The target is an E3 ubiquitin-protein ligase RNF181-like protein from Coccinellini, or possibly one domain of it: MEEDIFNSLVLALSDVDYRFVNANANIQRLLELYSNTASGLRLPPPAAKHIIENLPDVTITEEAQCIICLKNFSVGDTAKKLPCNHLYDKECIVQWLEKTNTCPMCRFEMETDDEEYEKERKEKLRAKQREAELEILHASMYS

The starting design is a 91-residue minibinder: SQPEYLIMIIKMIMRLLFKAGDIPKDDSDDVLSDFEDAANDLAANSGDSEEDIKETMMLIIKEFKISLRKIQKLADKQEEKKRRKKHHHHH

Backbone model:
Amino acid sequence: MEEDIFNSLVLALSDVDYRFVNANANIQRLLELYSNTASGLRLPPPAAKHIIENLPDVTITEEAQCIICLKNFSVGDTAKKLPCNHLYDKECIVQWLEKTNTCPMCRFEMETDDEEYEKERKEKLRAKQREAELEILHASMYS
Amino acid sequence: SQPEYLIMIIKMIMRLLFKAGDIPKDDSDDVLSDFEDAANDLAANSGDSEEDIKETMMLIIKEFKISLRKIQKLADKQEEKKRRKKHHHHH
Repeated sequence: MEEDIFNSLVLALSDVDYRFVNANANIQRLLELYSNTASGLRLPPPAAKHIIENLPDVTITEEAQCIICLKNFSVGDTAKKLPCNHLYDKECIVQWLEKTNTCPMCRFEMETDDEEYEKERKEKLRAKQREAELEILHASMYS
Repeated sequence: SQPEYLIMIIKMIMRLLFKAGDIPKDDSDDVLSDFEDAANDLAANSGDSEEDIKETMMLIIKEFKISLRKIQKLADKQEEKKRRKKHHHHH
């Protein structure tokens, strides 16, 4: 079911001049974000209230942009930083996390207040750990 | 909801396309507003079954295709302006 929607989205974008798609890696990241989140049984829930309320402020020291609104930060501006180290405008990331618990840039999942989802989220993390351990083992076989 | 999440992702893609095509803010705001109005109406009128939700999401993608055609036309207009300025300056 969701494969049909994702394929339709990708197909719609294939008609756009390649100068847009090939020149903008962030579109590819958004397509990957959608593909990974839309494959679940339901939309990922909001980030936990305490996570949203306690997002740390950081002072911008070098060129940065909020991918949600495309705001370019000036040096000295304040932004919100996620645990994955991606930076966002405060209003943008708060509104985003109130809808879904994932970083728009890298799909890092934050804690939620949904107990059932938290079981699933923790299992996904364990599965990723097992896969990483097998990859390390495979690589060590050639050294 | 799944339709609302799709709308959010599409809007982010459209903003990236506006920037890539150097599309003027007034034009990009119009395209975005037209998409938002149509897509939000589709989501609000969606039935609750899995089949209804899929149909709604396919209709939202159809609206996105309309928006993409508008974006492509606006980008071509910007590219033509650049060619005319470049040609004029070579004389």

The site is largely helical. Binder helix 1 lies against target F20, I27, L30 and Y34, reaching L43, L70 and W96. Binder helix 3 follows target I5, S8, L9 and A12, with salt bridges to target D4 at one end and R19 at the other. Nothing here is measured: the structures and the effects on binding are all computational predictions. Each mutant is made from the best design so far, which we call the parent sequence.

Set against the parent sequence, F64L+A75K is predicted to be equivalent. Binder F64 rests on target L9 and L13, whereas leucine only grazes L9 and A12. The new K75 meets target F20 and hydrogen-bonds to the backbone of target R19, but sits near that arginine's positive charge. Gains and losses may cancel, and neither substitution is kept.

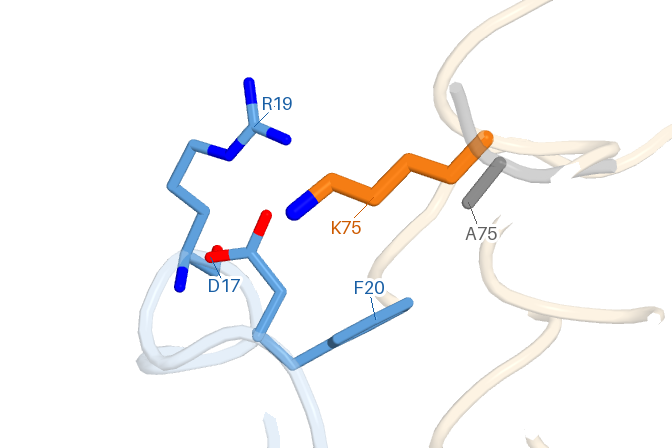
A75K beside target D17, R19 and F20, with the old side chain gray, the new one orange and target residues blue. Dashes in these pictures mark polar contacts in a single prediction; the text follows the consensus of the predictions, so the two can differ.

Given S1E+M57R, the mutant is expected to fall short of the parent sequence. Binder position 1 only brushes target L43 either way, and R57 lies on target I5 as methionine did. A charge against that hydrophobic side chain is a plausible cost, though it is not tested alone. Binder L17 also loses target I27.

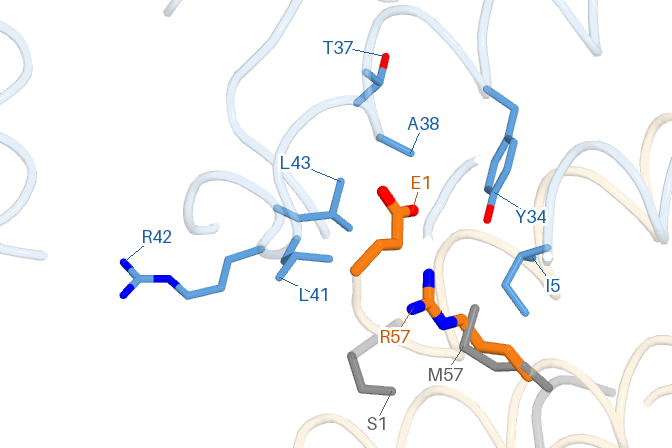
M57R and S1E with target I5, Y34, L41 and L43.

Bearing R15N+A75I, the binder has unchanged predicted affinity, so the parent sequence stays. Asparagine gives up the contact of binder R15 with target L70, while I75 settles onto target F20. The salt bridge from binder D76 to target R19 also goes, so the added packing may only offset the losses.

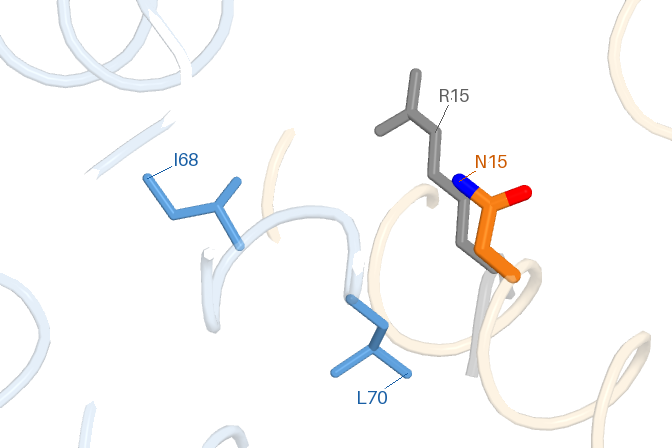
R15N near target I68 and L70.

With R15W+K19M, predicted binding goes down sharply. Binder R15 and K19 both lean on target L70 in the parent sequence, but the mutant cannot be placed reliably on the target. Two flexible, charged side chains have become hydrophobic, one of them very bulky, yet there are no trustworthy contacts to tell us which change matters.

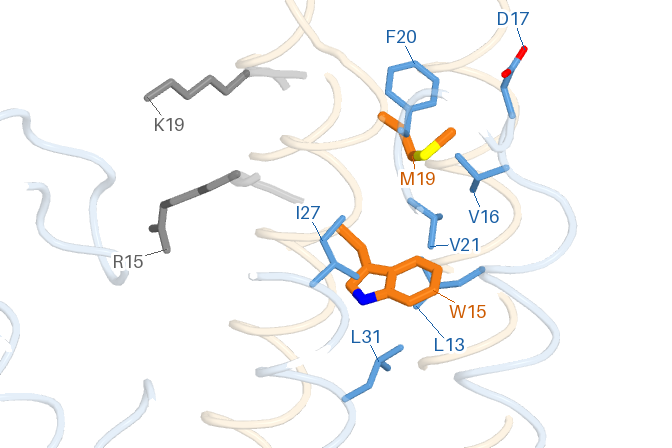
R15W+K19M laid onto the earlier design's pose, with target L13, V16, F20 and I27.

Y5F, compared with the parent sequence, is computed to bind better and is carried forward. Binder Y5 sits among target Y34, T37 and L43 and hydrogen-bonds to T37. Phenylalanine gives up that bond, keeps those neighbours and adds target W96. This mostly nonpolar pocket apparently suits a bare ring better than one carrying a hydroxyl.

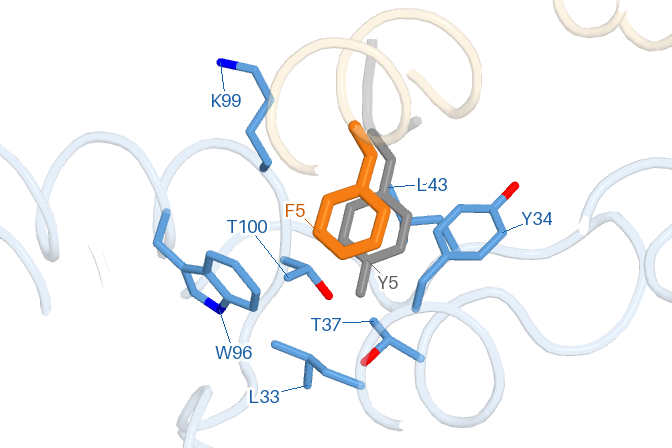
Y5F among target Y34, T37, L43 and W96.

The I9V+E79I mutant is expected to equal the parent sequence, and is not kept. At binder position 9, valine still reaches target Y34 despite being a carbon smaller. I79 lies against target R19, which glutamate only skimmed, but binder A75 loses its backbone hydrogen bond to that arginine.

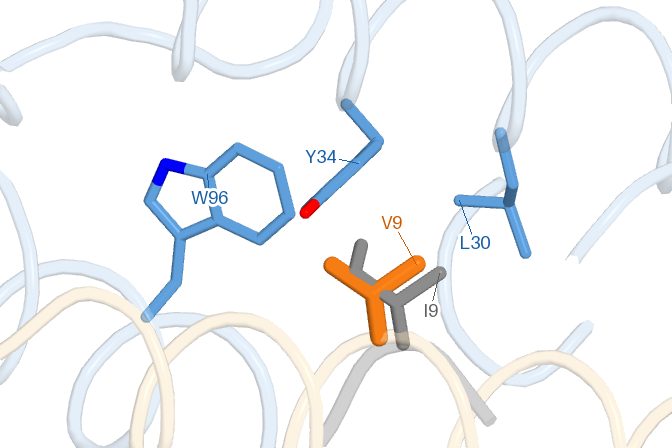
I9V with target L30, Y34 and W96.

Carrying I9A+A75R, the binder is predicted to bind far less strongly. Binder A9 still touches target Y34, but offers much less hydrophobic surface, and binder I13 loses target L13. R75 forms a salt bridge with target D17 while the one between binder D76 and target R19 disappears. Either thinner packing or rearranged charge pairs could be responsible.

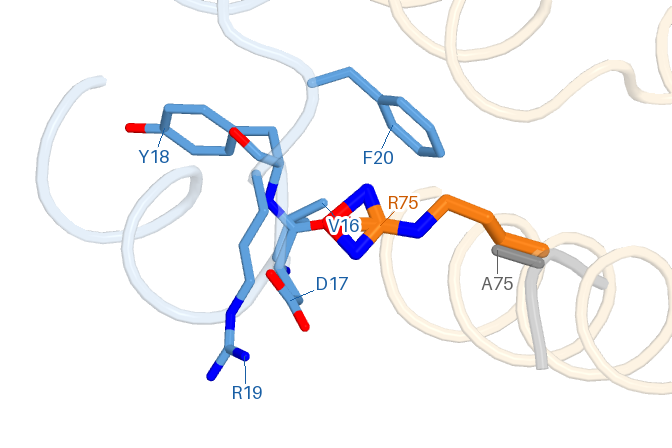
A75R beside target D17, Y18, R19 and F20.

For F5Q+I10M, modelled binding goes down. Glutamine at binder position 5 keeps only target L43, letting go of Y34, T37 and W96, whereas M10 meets target L9 just as isoleucine did. Losing the ring seems the likelier cause, although binder I61 also slips off target L9.

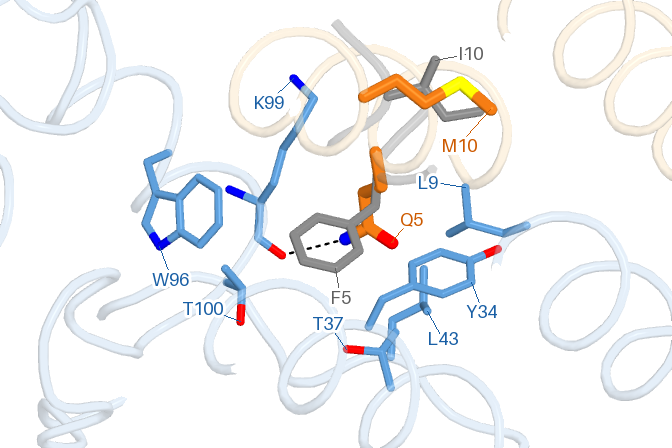
F5Q and I10M with target L9, Y34, T37, L43 and W96.

Against the parent sequence, I13V comes out equivalent in the prediction. Valine reaches the same target residues as isoleucine, namely L13, I27 and L30, so this hydrophobic patch seems to tolerate a slightly smaller branched side chain. The parent sequence retains isoleucine.

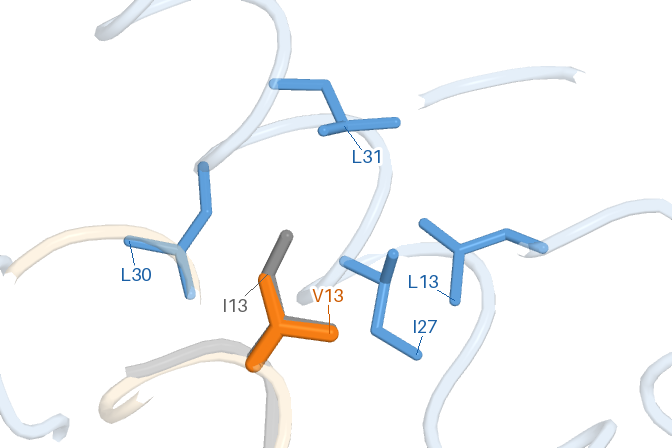
I13V among target L13, I27, L30 and L31.

Given M58L, the mutant is expected to match the parent sequence, which stays as it is. Binder M58 spans target I5 and S8, while leucine touches only I5. The hydrophobic contact is presumably the more useful part of what this position does.

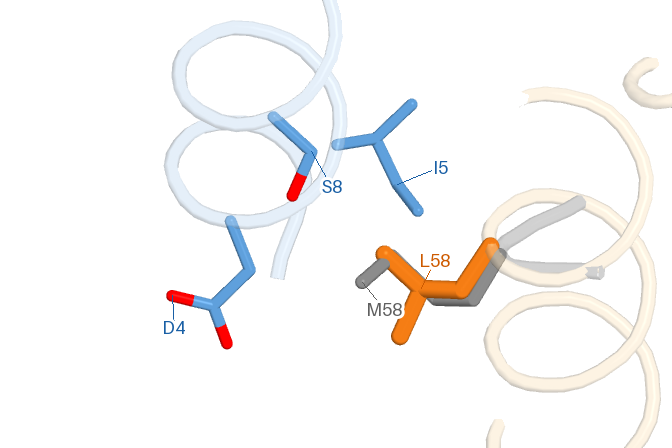
M58L next to target D4, I5 and S8.

Bearing E50K+I71Q, the binder is computed to hold the target less tightly. Binder E50 rests on target L41, but lysine finds no lasting partner. At binder position 71, isoleucine on target F20 gives way to glutamine on target Y18. The lost packing may outweigh a new salt bridge from binder K65 to target D15.

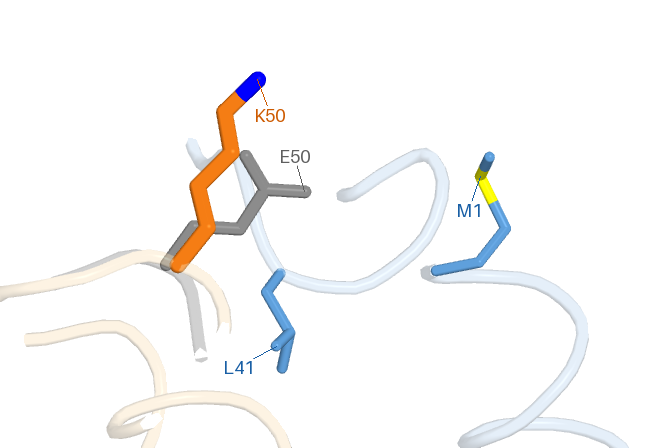
E50K with target M1 and L41.

With I10V+E79D, predicted binding stays put, and neither substitution is adopted. The shorter binder V10 nearly loses target L9, while D79 forms a salt bridge with target R19. The two effects may balance, or both may simply be small.

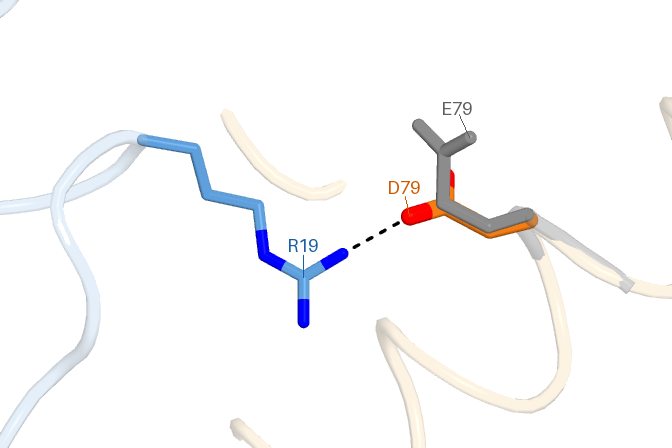
E79D beside target R19.

Relative to the parent sequence, I9D+L16M is predicted to be far worse. Binder I9 normally lies on target Y34, and binder L16 on target N26 and I27; the mutant yields no dependable arrangement of the complex. Stripping water from a carboxylate to seat it against an aromatic ring would be costly, so I suspect the aspartate, without being able to clear the methionine.

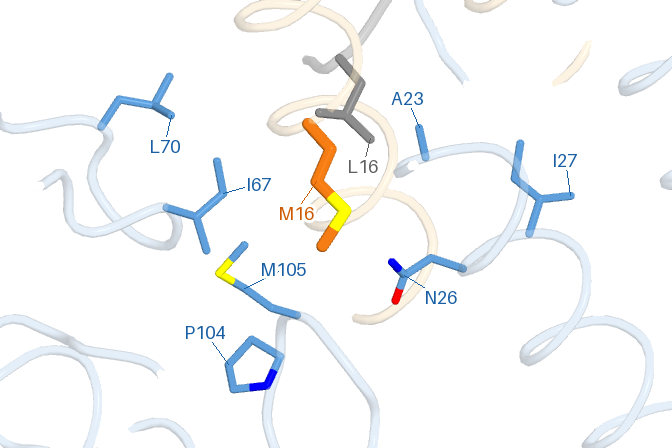
L16M with target A23, N26, I27 and L70.

The I9F mutant is expected to bind about as well as the parent sequence. The ring keeps target Y34 and adds L30 and L33, but binder I13 loses target I27 and L30. Extra bulk seems to redistribute packing between neighbouring turns of the helix, and the binder keeps I9.

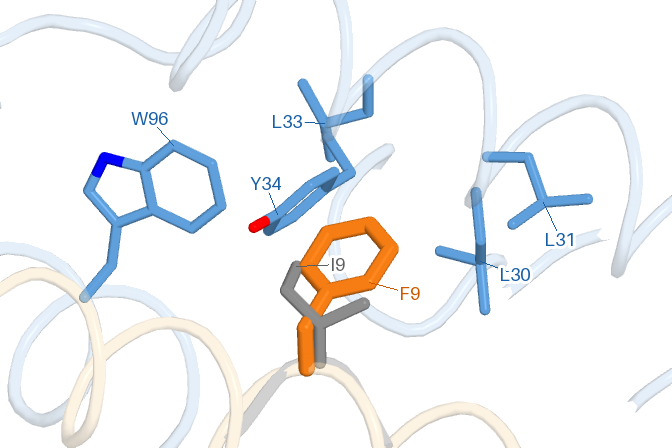
I9F among target L30, L33, Y34 and W96.

Carrying L17E+M57V, the binder has much weaker predicted affinity. In the parent sequence, binder L17 lies against target F20 and I27, and binder M57 against target I5. The mutant's placement is too uncertain to read contacts from. A charge facing those hydrophobic residues is an obvious liability, though the shorter valine, a poorer helix former, may contribute.

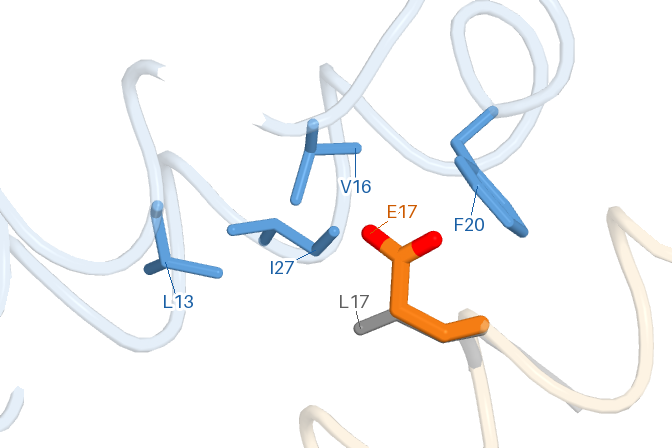
L17E laid onto the earlier design's pose, with target L13, V16, F20 and I27.

For Q2V+K54Y, computed binding goes up, and the pair enters the parent sequence. Binder Q2 touched only target L41; valine adds R42 and L43. At binder position 54, tyrosine trades the salt bridge with target D4 for a hydrogen bond, keeps target M1 and gains I5 and L41. Both broaden the packing around the same target loop, so neither can take sole credit.

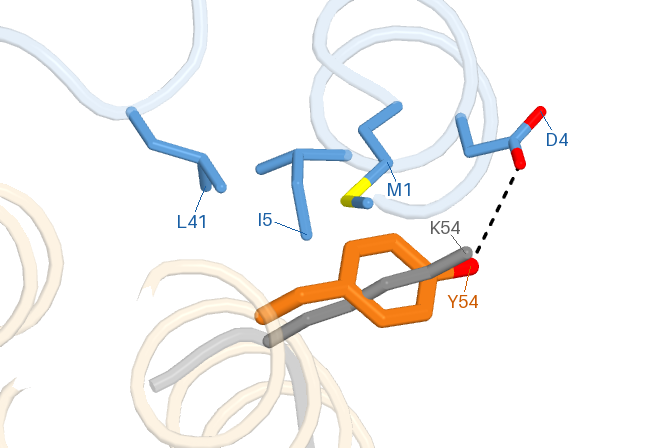
K54Y with target M1, D4, I5 and L41.

Set against this parent sequence, F5I+Y54H is predicted to be worse. Isoleucine at binder position 5 holds target L43 and W96 but loses Y34, T37 and A38. Binder H54 hydrogen-bonds to the backbone of target M1, yet gives up target D4 and L41. Each smaller side chain probably fills its site less well.

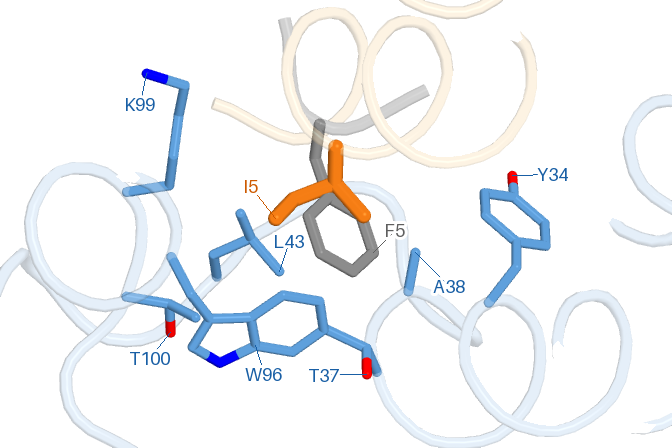
F5I among target Y34, T37, A38, L43 and W96.

Given V2R+I61F, the mutant is expected to fall far short of the parent sequence. Binder R2 gains a salt bridge to target E2 and a hydrogen bond to the backbone of target L41, but loses valine's packing along that loop. Binder F61 leaves target I5 for A12, and binder M58 loses target S8. The ring may crowd the helices, or the new polar bonds may poorly replace the loop packing.

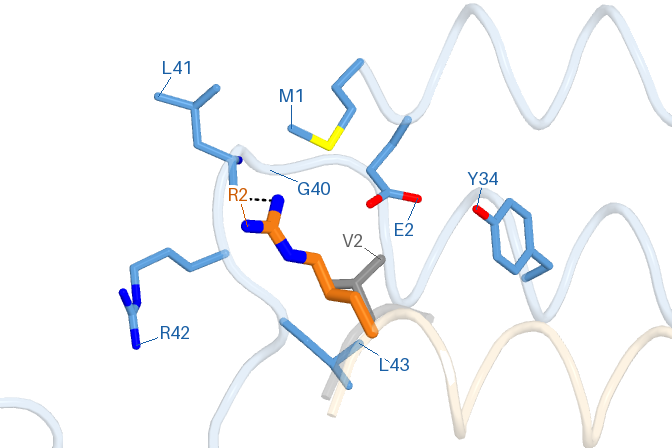
V2R with target E2, L41, R42 and L43.

Bearing L16Q+D37N, the binder is predicted to bind more strongly, and both substitutions are kept. Binder L16 touched target N26 and I27; glutamine leaves I27 and hydrogen-bonds to N26, amide to amide. Binder position 37, on helix 2, has no lasting target contact before or after. The hydrogen bond is the visible explanation, but an indirect effect of removing the charge remains possible.

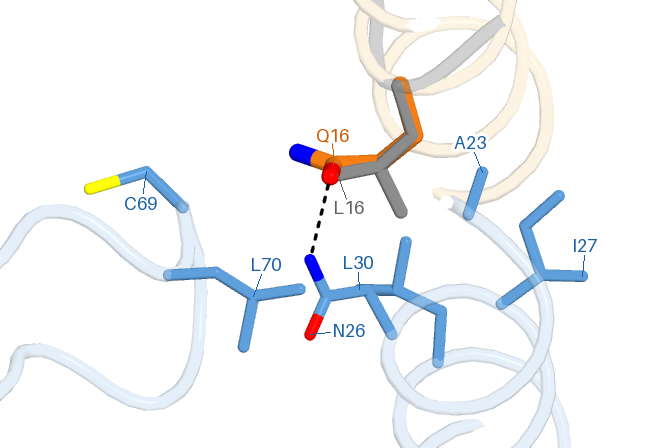
L16Q beside target A23, N26, I27 and L30.

The best design overall is Q2V+Y5F+L16Q+D37N+K54Y, predicted to bind far better than the start: SVPEFLIMIIKMIMRQLFKAGDIPKDDSDDVLSDFENAANDLAANSGDSEEDIYETMMLIIKEFKISLRKIQKLADKQEEKKRRKKHHHHH

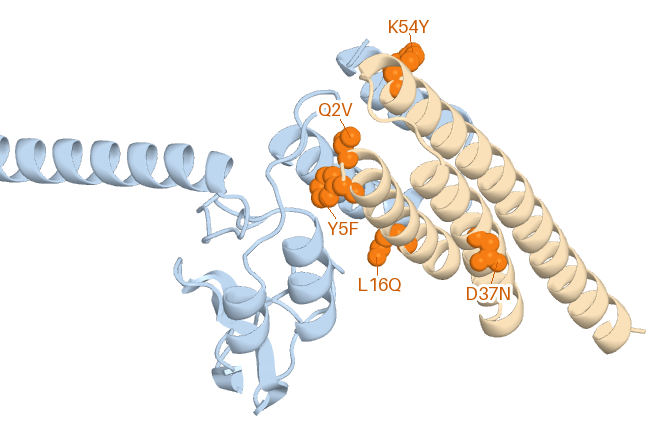
The whole final complex, with the target pale blue, the binder pale orange and side chains that differ from the start as orange spheres.

The predictions favor a hydrophobic face on binder helices 1 and 3, with polar groups where the target offers a partner. The clearest preference is phenylalanine at binder position 5, among target Y34, T37, L43 and W96. Valine at binder position 2 and tyrosine at 54 are favored together around target L41, and glutamine at 16 opposite target N26 is favored in company with D37N. Binder I9, I13 and L17 cover the target surface from L13 to Y34, while binder M57, M58, I61 and F64 follow the target helix bearing I5 and L9. There is some latitude in size: valine or phenylalanine at binder position 9, valine at 13 and leucine at 58 are all tolerated.

What to avoid is less certain, because it comes from paired substitutions. The predictions disfavor mutants that put charge at binder positions 2, 9, 17 or 57, cut position 9 to alanine, shrink the aromatic residues at 5 and 54, or enlarge 61. They also disfavor R15W+K19M and E50K+I71Q. New salt bridges appear only in mutants predicted to be equal or weaker, so on this target they look like a poor trade for well-fitted packing.